# Nanobody design against a DUF4160 protein

The target is a DUF4160 domain-containing protein from the Terrabacteria group, possibly a single domain of it.

Target sequence: MPELCRFNGLIIRMFFDDVKRHYKPHVHVIYNKYKATIALDGEVLSGKLPAKEMKRVLAWITLREDELYEAWTKAVRKEDFGKINP

Starting nanobody, numbered sequentially rather than by an antibody scheme: QVQLVESGGGLVQAGGSLRLSCAASGYTSSIFRVGWYRQAPGKERELVAGIYISTNIPYYADSVKGRFTISRDNAKNTVYLQMNSLKPEDTAVYYCAARGRDYGGLRYWGQGTQVTVSS

In silico complex, binder last:
């Protein structure tokens, strides 16, 4: 699964799942034993993170908003999209 | 279509305050995040503050945390940036930007408003 970024123990990945579970733009986040799926609009679609890590992810999504939407467009088209800075 | 109009910029002495407004019109119900960006001459545009519309959760860049406050007026489709304790380094064109849910997340920009902080 393509990794976008990792920082502070968070691992953030993006992929378009052909089997439709979540159809709006989103990322998958791993932190220790926690997993969450978070939409680019800030909605938690599934899973959970500790409160501190959730705030960090939401801040990062706000900071990198344009790059994330560009990456999603490429993911839907099955194109390579590279990495995004912390 | 969404249109964004900034206002409230101007010239102010260091230590002073300004309040910027970003008025949204058109299909505003799709907007889920609004941000204030700034760009000084010769520098990259940078995110200063942002707000998630549904939760009012704010974001602040480290350079402005504690001095700037983002807020919104639910009734007026307007987002504000209260800028206190202004420094010459805050001199820039300030842009309002919004992201909507339509068509996979369209991005809207205002025209910008100049803020000049004199020493």

All structures and binding effects described here are inferred by computation, not observed in experiments.

## CDR1 and CDR3 at the target's acidic residues

Problem: In the binder's CDR1, Phe32 rests against target Asp41 and Tyr69. Its neighbor Arg33 hydrogen-bonds to the target's Leu40 backbone, contacts Thr62 and forms a salt bridge with Glu65. What does Phe32Met + Arg33Val do?

Solution: Predicted affinity falls sharply, and the mutant cannot be placed reliably on the target. Losing an aromatic ring and shortening the adjacent side chain may leave too little contact, but the two effects cannot be separated.

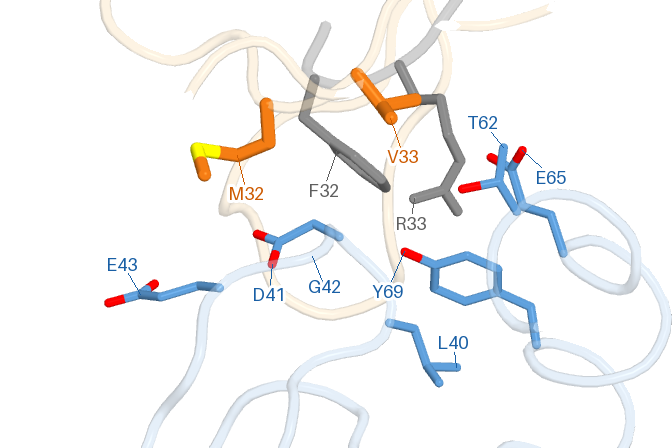
Phe32Met + Arg33Val near target Leu40, Asp41, Glu65 and Tyr69, with old side chains gray, new ones orange and target residues blue. Throughout, dashed lines are the polar contacts of just the one model drawn; the text goes by what most predictions agree on, which may be fewer bonds.

Problem: Arg99, in CDR3, lies against target Glu65 and Tyr69 and forms salt bridges with Glu65 and Asp66. How does Phe32His + Arg99Met fare?

Solution: This mutant is expected to be a much weaker binder, with no dependable binding mode. Methionine cannot pair with carboxylates and histidine is more polar than phenylalanine, so either could contribute.

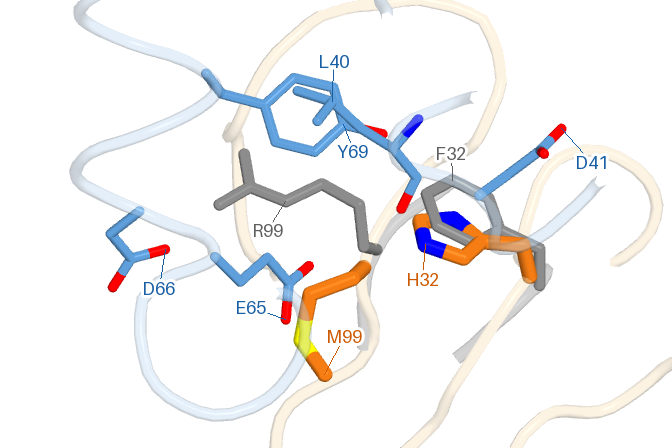
Phe32His + Arg99Met overlaid on the parent's pose, near target Asp41, Glu65, Asp66 and Tyr69.

Problem: Phe32Arg alone places a positive charge where the ring meets target Asp41 and Tyr69. What follows?

Solution: It is far inferior by the score, and its position on the target is uncertain. Despite the nearby acid, this site seems to prefer a flat, nonpolar side chain.

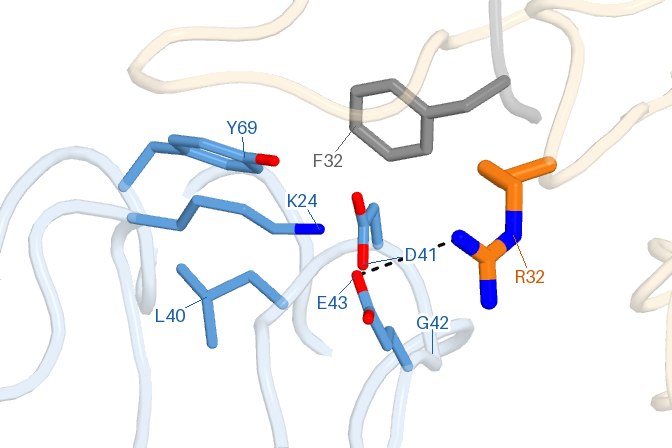
Phe32Arg beside target Leu40, Asp41 and Tyr69.

Problem: Like Arg99, the binder's Arg107 in CDR3 forms salt bridges with target Glu65 and Asp66. What is the effect of Arg99Tyr + Arg107Pro?

Solution: Predicted affinity drops steeply, and no convincing complex emerges. Both positive charges at this acidic pair are gone, which is a likely cause, although proline may also distort the loop.

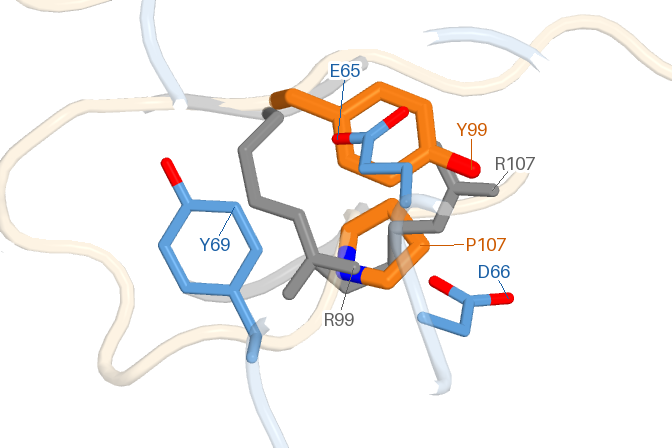
Arg99Tyr + Arg107Pro overlaid on the parent's pose, near target Glu65, Asp66 and Tyr69.

## The surface around target Thr62

Problem: In CDR2, Gly50 only grazes target Thr62, while Tyr59 leans on target Ala59 and Thr62. How does Gly50Leu + Tyr59Phe compare with the parent?

Solution: A much weaker binder is expected, with no settled placement. Leucine may crowd a spot where the two proteins approach closely, though the lost hydroxyl at binder position 59 cannot be ruled out.

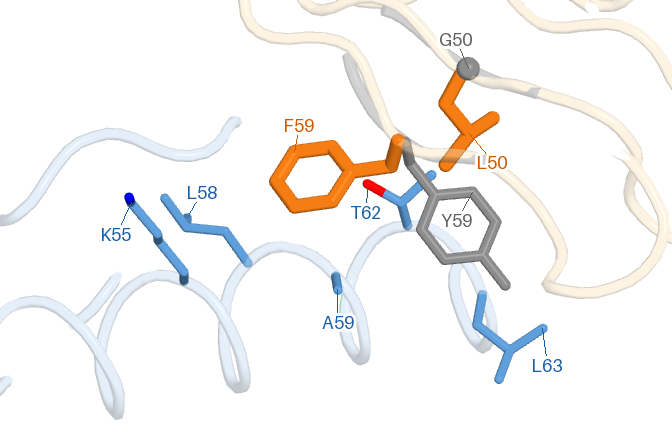
Gly50Leu + Tyr59Phe overlaid on the parent's pose, near target Ala59, Thr62 and Leu63.

Problem: Arg33Tyr puts an aromatic ring in place of the arginine that reaches target Leu40, Thr62 and Glu65. What happens?

Solution: Predicted affinity falls a long way, and the docking becomes unreliable. The salt bridge cannot survive, but the more telling problem may be that a broad, rigid ring fits this space poorly.

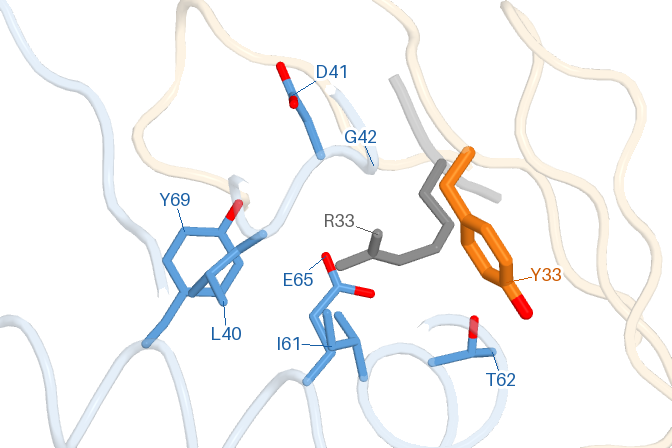
Arg33Tyr among target Leu40, Thr62, Glu65 and Tyr69.

Problem: Tyr52, in CDR2, contacts target Asp41, Gly42 and Leu58, and hydrogen-bonds to Thr62 and the Leu58 backbone. Arg33Leu + Tyr52Phe removes the polar groups of both binder residues. What is the result?

Solution: Predicted affinity rises, and this mutant becomes the parent. Leu33 still meets target Thr62 and Glu65, without the hydrogen bond or salt bridge. Phe52 loses its hydrogen bonds but keeps the other contacts and adds target Ile61. The binder's Ile57 also settles against target Lys55 and Leu58.

Polar groups pay a price for leaving water, so a snug nonpolar fit may serve better here. Neither substitution can be credited alone, but Arg33's charge is evidently dispensable in this combination.

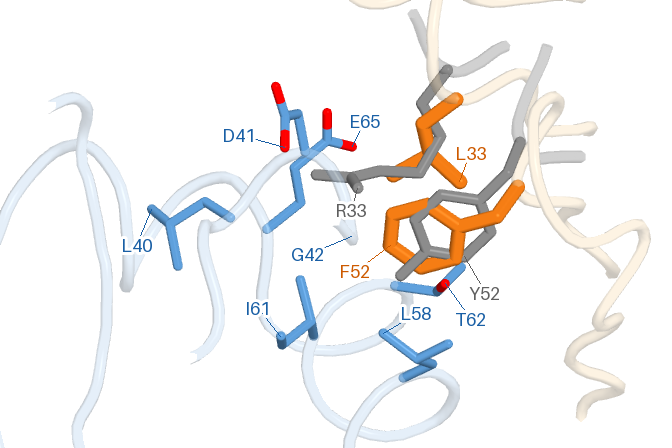
Arg33Leu + Tyr52Phe facing target Asp41, Leu58, Ile61, Thr62 and Glu65.

Problem: Gly50 lightly brushes target Thr62, and Gly104 in CDR3 does the same to target Tyr69. What comes of Gly50Ile + Gly104Ala?

Solution: The mutant is greatly inferior by the score and has no trustworthy pose. Crowding at binder position 50 is again plausible, although alanine could also restrict CDR3.

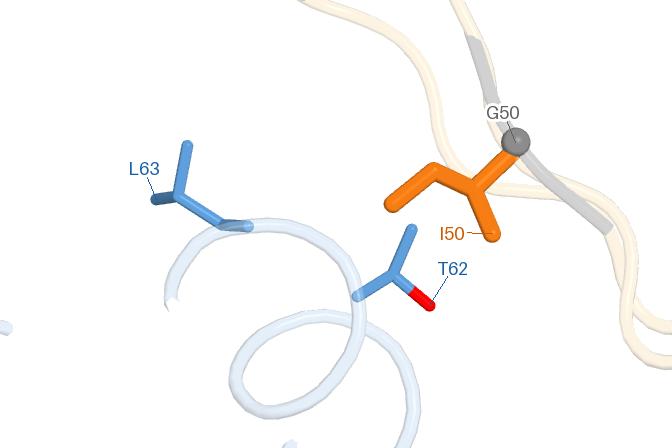
Gly50Ile overlaid on the parent's pose, near target Thr62 and Leu63.

## The Asp41 loop and the helical face

Problem: In the parent carrying Leu33 and Phe52, the binder's Phe32 contacts target Asp41. How does Phe32Arg behave in this setting?

Solution: It is expected to be a weaker binder. Arg32 still touches Asp41 but forms no salt bridge, while Arg101 in CDR3 loses its own contact and salt bridge with that target residue. The two arginines may interfere with each other.

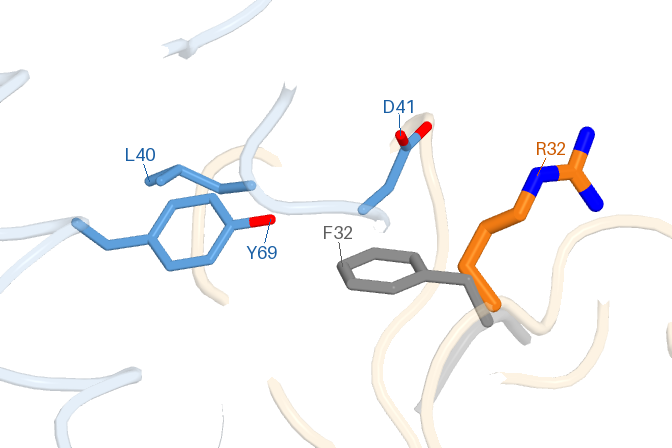
Phe32Arg near target Leu40, Asp41 and Tyr69.

Problem: Arg107Lys changes the basic group that pairs with target Glu65 and Asp66. Does the prediction move?

Solution: Yes, predicted affinity rises, and Lys107 is carried forward. It keeps both salt bridges and also lies against target Glu65, while the binder's Phe32 gains contact with target Leu40. Lysine's more compact charged tip may fit this acidic pair better.

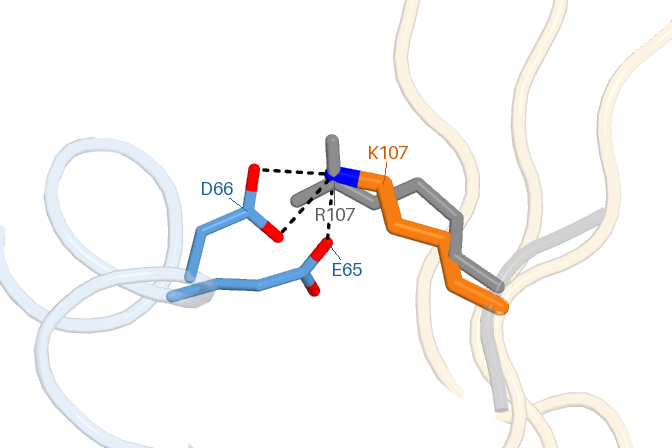
Arg107Lys with target Glu65 and Asp66.

Problem: Ile57Val shortens the CDR2 side chain that rests on target Lys55 and Leu58. What does this do?

Solution: Predicted affinity is essentially unchanged, and the parent keeps Ile57. Valine reaches the same target residues, and the binder's Thr55 picks up a contact with Leu58. Either branched, nonpolar side chain appears adequate.

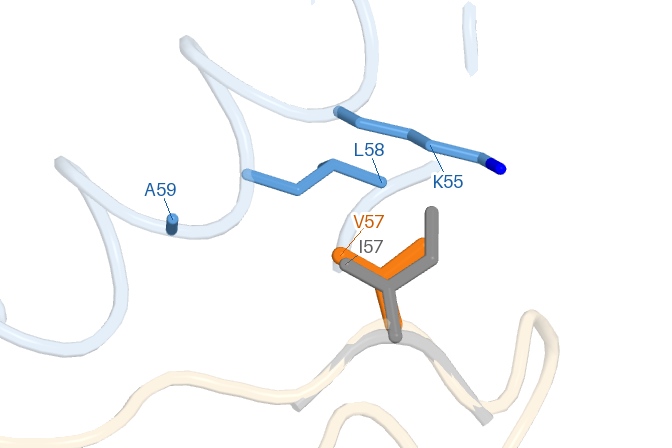
Ile57Val beside target Lys55, Leu58 and Ala59.

Problem: Arg99 contacts target Glu65 and Tyr69 and pairs its charge with Glu65 and Asp66. How does Arg99Met fare on its own?

Solution: A far weaker binder is expected, and the model finds no reliable arrangement. Methionine is long and flexible but neutral, so the salt bridges are probably what matters. This loss could also account for the earlier mutants that replace Arg99.

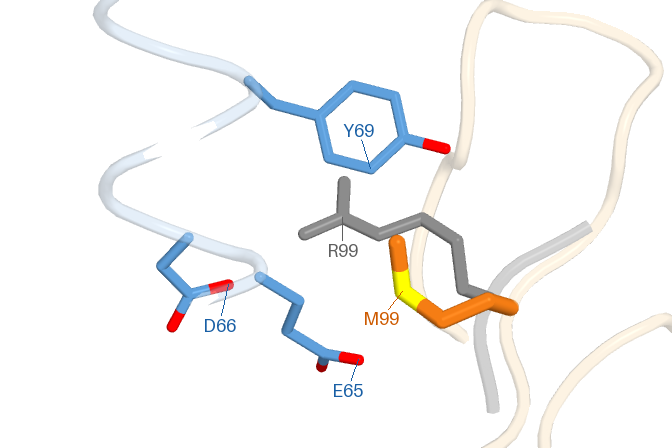
Arg99Met near target Glu65, Asp66 and Tyr69.

Problem: Phe32 now touches target Leu40, Asp41 and Tyr69, while Gly104 skims target Pro25 and Tyr69. What does Phe32Arg + Gly104Tyr bring?

Solution: The mutant is inferior by the score. Arg32 retains only Asp41, and Tyr104 hardly reaches Tyr69. The binder's Tyr103 gains contact with target Tyr23, but Arg101 loses its contact and salt bridge with target Asp41, and Lys107 no longer lies against target Glu65. The Arg101 loss echoes Phe32Arg alone, leaving the tyrosine's share unclear.

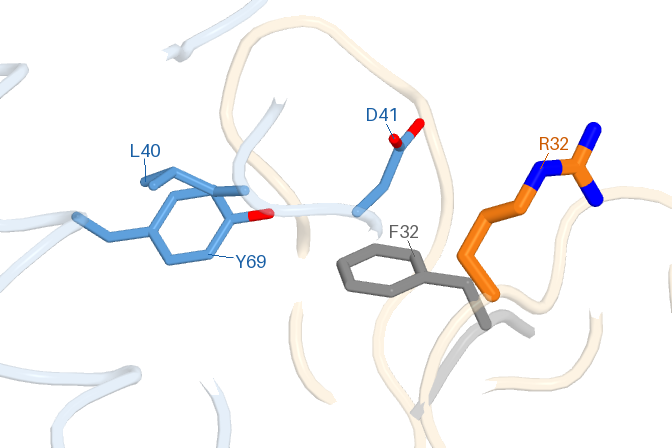
Phe32Arg near target Leu40, Asp41 and Tyr69.

## CDR2 and the interface rim

Problem: Neither Ile53 nor Asn56 in CDR2 makes lasting contact with the target. What is the effect of Ile53Leu + Asn56Gly?

Solution: The mutant is expected to be a stronger binder and becomes the parent. Neither new residue holds a contact, and the binder's Lys107 stops resting against target Glu65 while keeping its salt bridges. The contacts do not explain the gain. Glycine might ease the CDR2 turn, but that is conjecture.

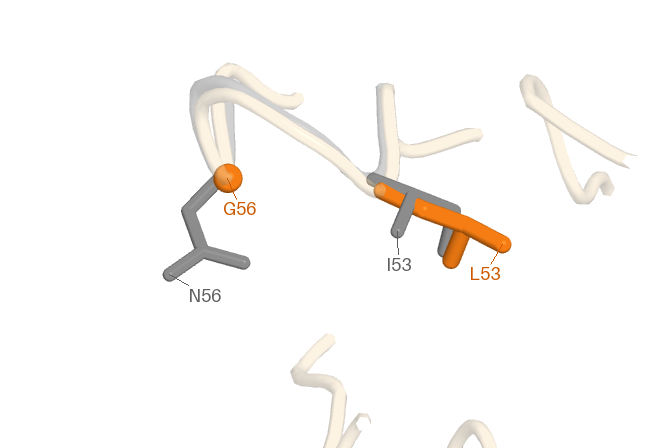
Ile53Leu + Asn56Gly, with no target residue close enough to be drawn.

Problem: Gly50His, made alone, adds a ring where glycine just reaches target Thr62. How does it compare?

Solution: Predicted affinity plunges, and the binder's placement is unresolved. Leucine, isoleucine and histidine at this position all accompany large losses, and histidine needs no second substitution to cause one. Lack of room is the simplest inference.

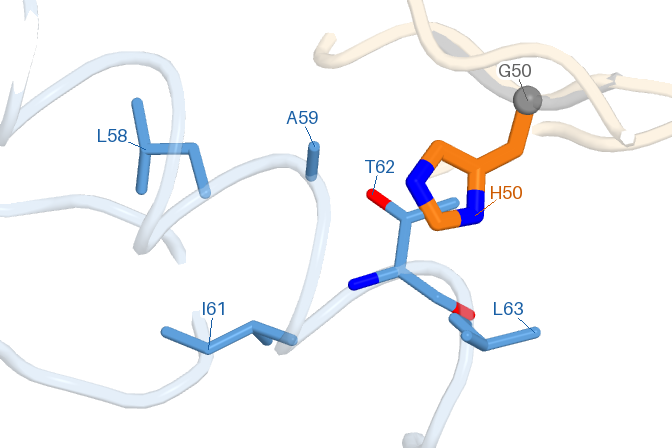
Gly50His overlaid on the parent's pose, near target Leu58, Ala59, Thr62 and Leu63.

Problem: Ser54 in CDR2 has no persistent target contact, and Gly104 only grazes target Tyr69. What follows from Ser54Gly + Gly104Tyr?

Solution: Predicted affinity falls. Gly54 stays out of contact, and Tyr104 remains marginal to target Tyr69. The binder's Arg101 moves away from the like charge of target Lys24 but also stops resting against Asp41. CDR3 may be shifting, though neither substitution is isolated.

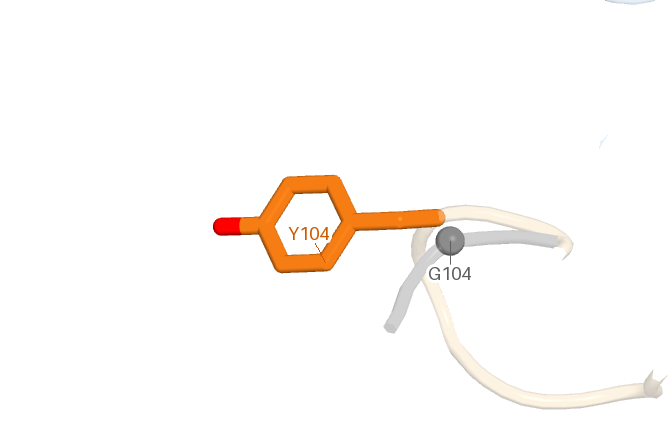
Gly104Tyr, with no target residue near enough to appear.

## Around target Tyr69

Problem: In the current parent, Phe32 sits against target Leu40 and Asp41. Phe32Tyr adds a hydroxyl to its ring. What happens?

Solution: The result is inferior by the score. Tyr32 keeps both contacts and gains a hydrogen bond to target Tyr69, so the contacts do not account for the decline. Perhaps that bond fails to repay the cost of taking the hydroxyl out of water.

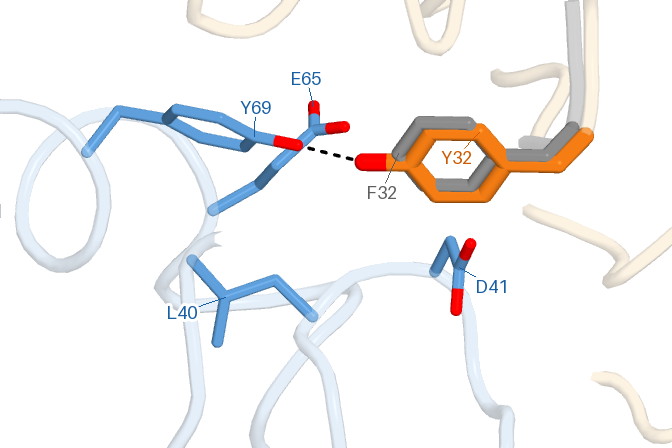
Phe32Tyr among target Leu40, Asp41, Glu65 and Tyr69.

Problem: Ile57 lies against target Lys55 and Leu58, and Gly104 brushes target Tyr69. How does Ile57Val + Gly104Tyr fare?

Solution: A weaker binder is expected. Val57 preserves both contacts, Tyr104 holds none, and the binder's Arg101 leaves the vicinity of target Lys24. Because Ile57Val is neutral in an earlier parent, the tyrosine is the likelier cause, possibly by altering the shape of CDR3.

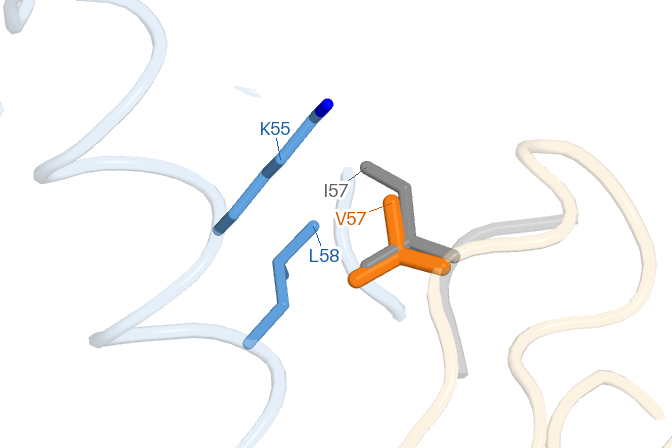
Ile57Val with target Lys55 and Leu58.

Problem: With Leu53 and Gly56 in place, Phe32 contacts target Leu40 and Asp41, and Gly104 skims target Tyr69. What does Phe32Arg + Gly104Tyr do in this parent?

Solution: Predicted affinity declines. Arg32 keeps only Asp41, and Tyr104 makes just a glancing contact with Tyr69. The binder's Phe52 loses target Ile61, and Arg101 loses its salt bridge with target Asp41. Arg32 again seems to disrupt that pairing, although both substitutions may contribute.

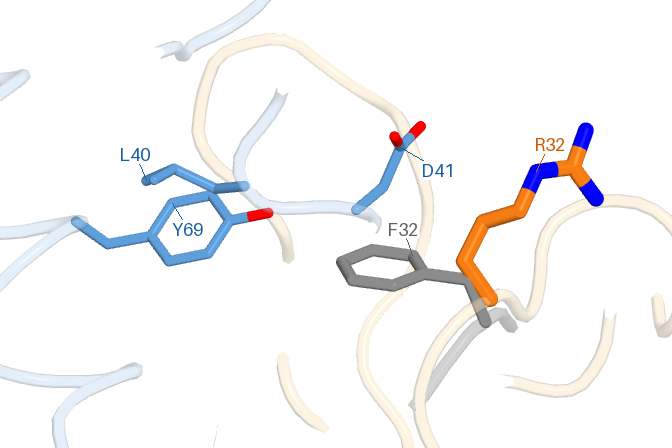
Phe32Arg next to target Leu40, Asp41 and Tyr69.

## What the target wants from a binder

The best design carries Arg33Leu + Tyr52Phe + Ile53Leu + Asn56Gly + Arg107Lys. It is far superior to the starting nanobody by the score, and its interface is predicted with moderate confidence.

Final sequence: QVQLVESGGGLVQAGGSLRLSCAASGYTSSIFLVGWYRQAPGKERELVAGIFLSTGIPYYADSVKGRFTISRDNAKNTVYLQMNSLKPEDTAVYYCAARGRDYGGLKYWGQGTQVTVSS

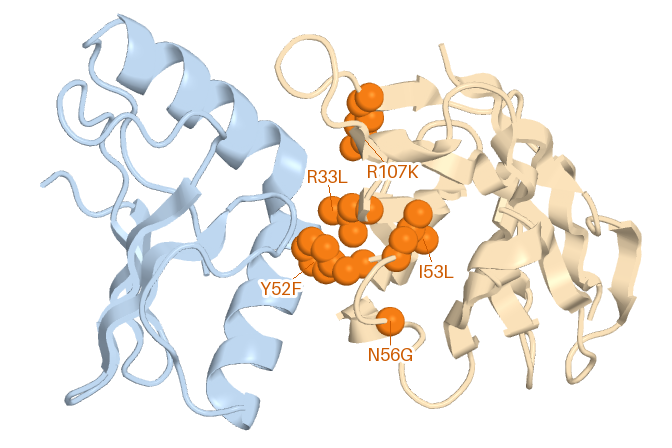
The whole final complex, with the target pale blue, the binder pale orange and side chains that differ from the start as orange spheres.

The predictions favor positive charge opposite the target's helical Glu65 and Asp66. Binder Arg99 appears essential there, and lysine outperforms arginine at position 107. Binder Arg101 supplies another salt bridge, to the target's loop residue Asp41, although it is never substituted directly.

Elsewhere, the predictions favor closely fitting, largely nonpolar side chains. Binder Phe32 covers target Leu40 and Asp41, and no tested replacement improves on it. Leu33 and Phe52, supported as a pair, span the surface from the target's Asp41 loop to Leu58, Ile61, Thr62 and Glu65. Isoleucine or valine at binder position 57 suits target Lys55 and Leu58. The binder's framework Leu47 and CDR2 Tyr59 cover target Thr62 and Leu63, though neither is tested alone. Leu53 and Gly56 are favored together without touching the target.

The predictions disfavor bulk at binder position 50, a neutral residue at 99, tyrosine at 33, and arginine or tyrosine at 32. Tyrosine at 104 is also best avoided, though it is only tested in combinations. An added hydrogen bond or a charge placed near an acid is not enough by itself: the side chain must fit without disturbing its neighbors' contacts.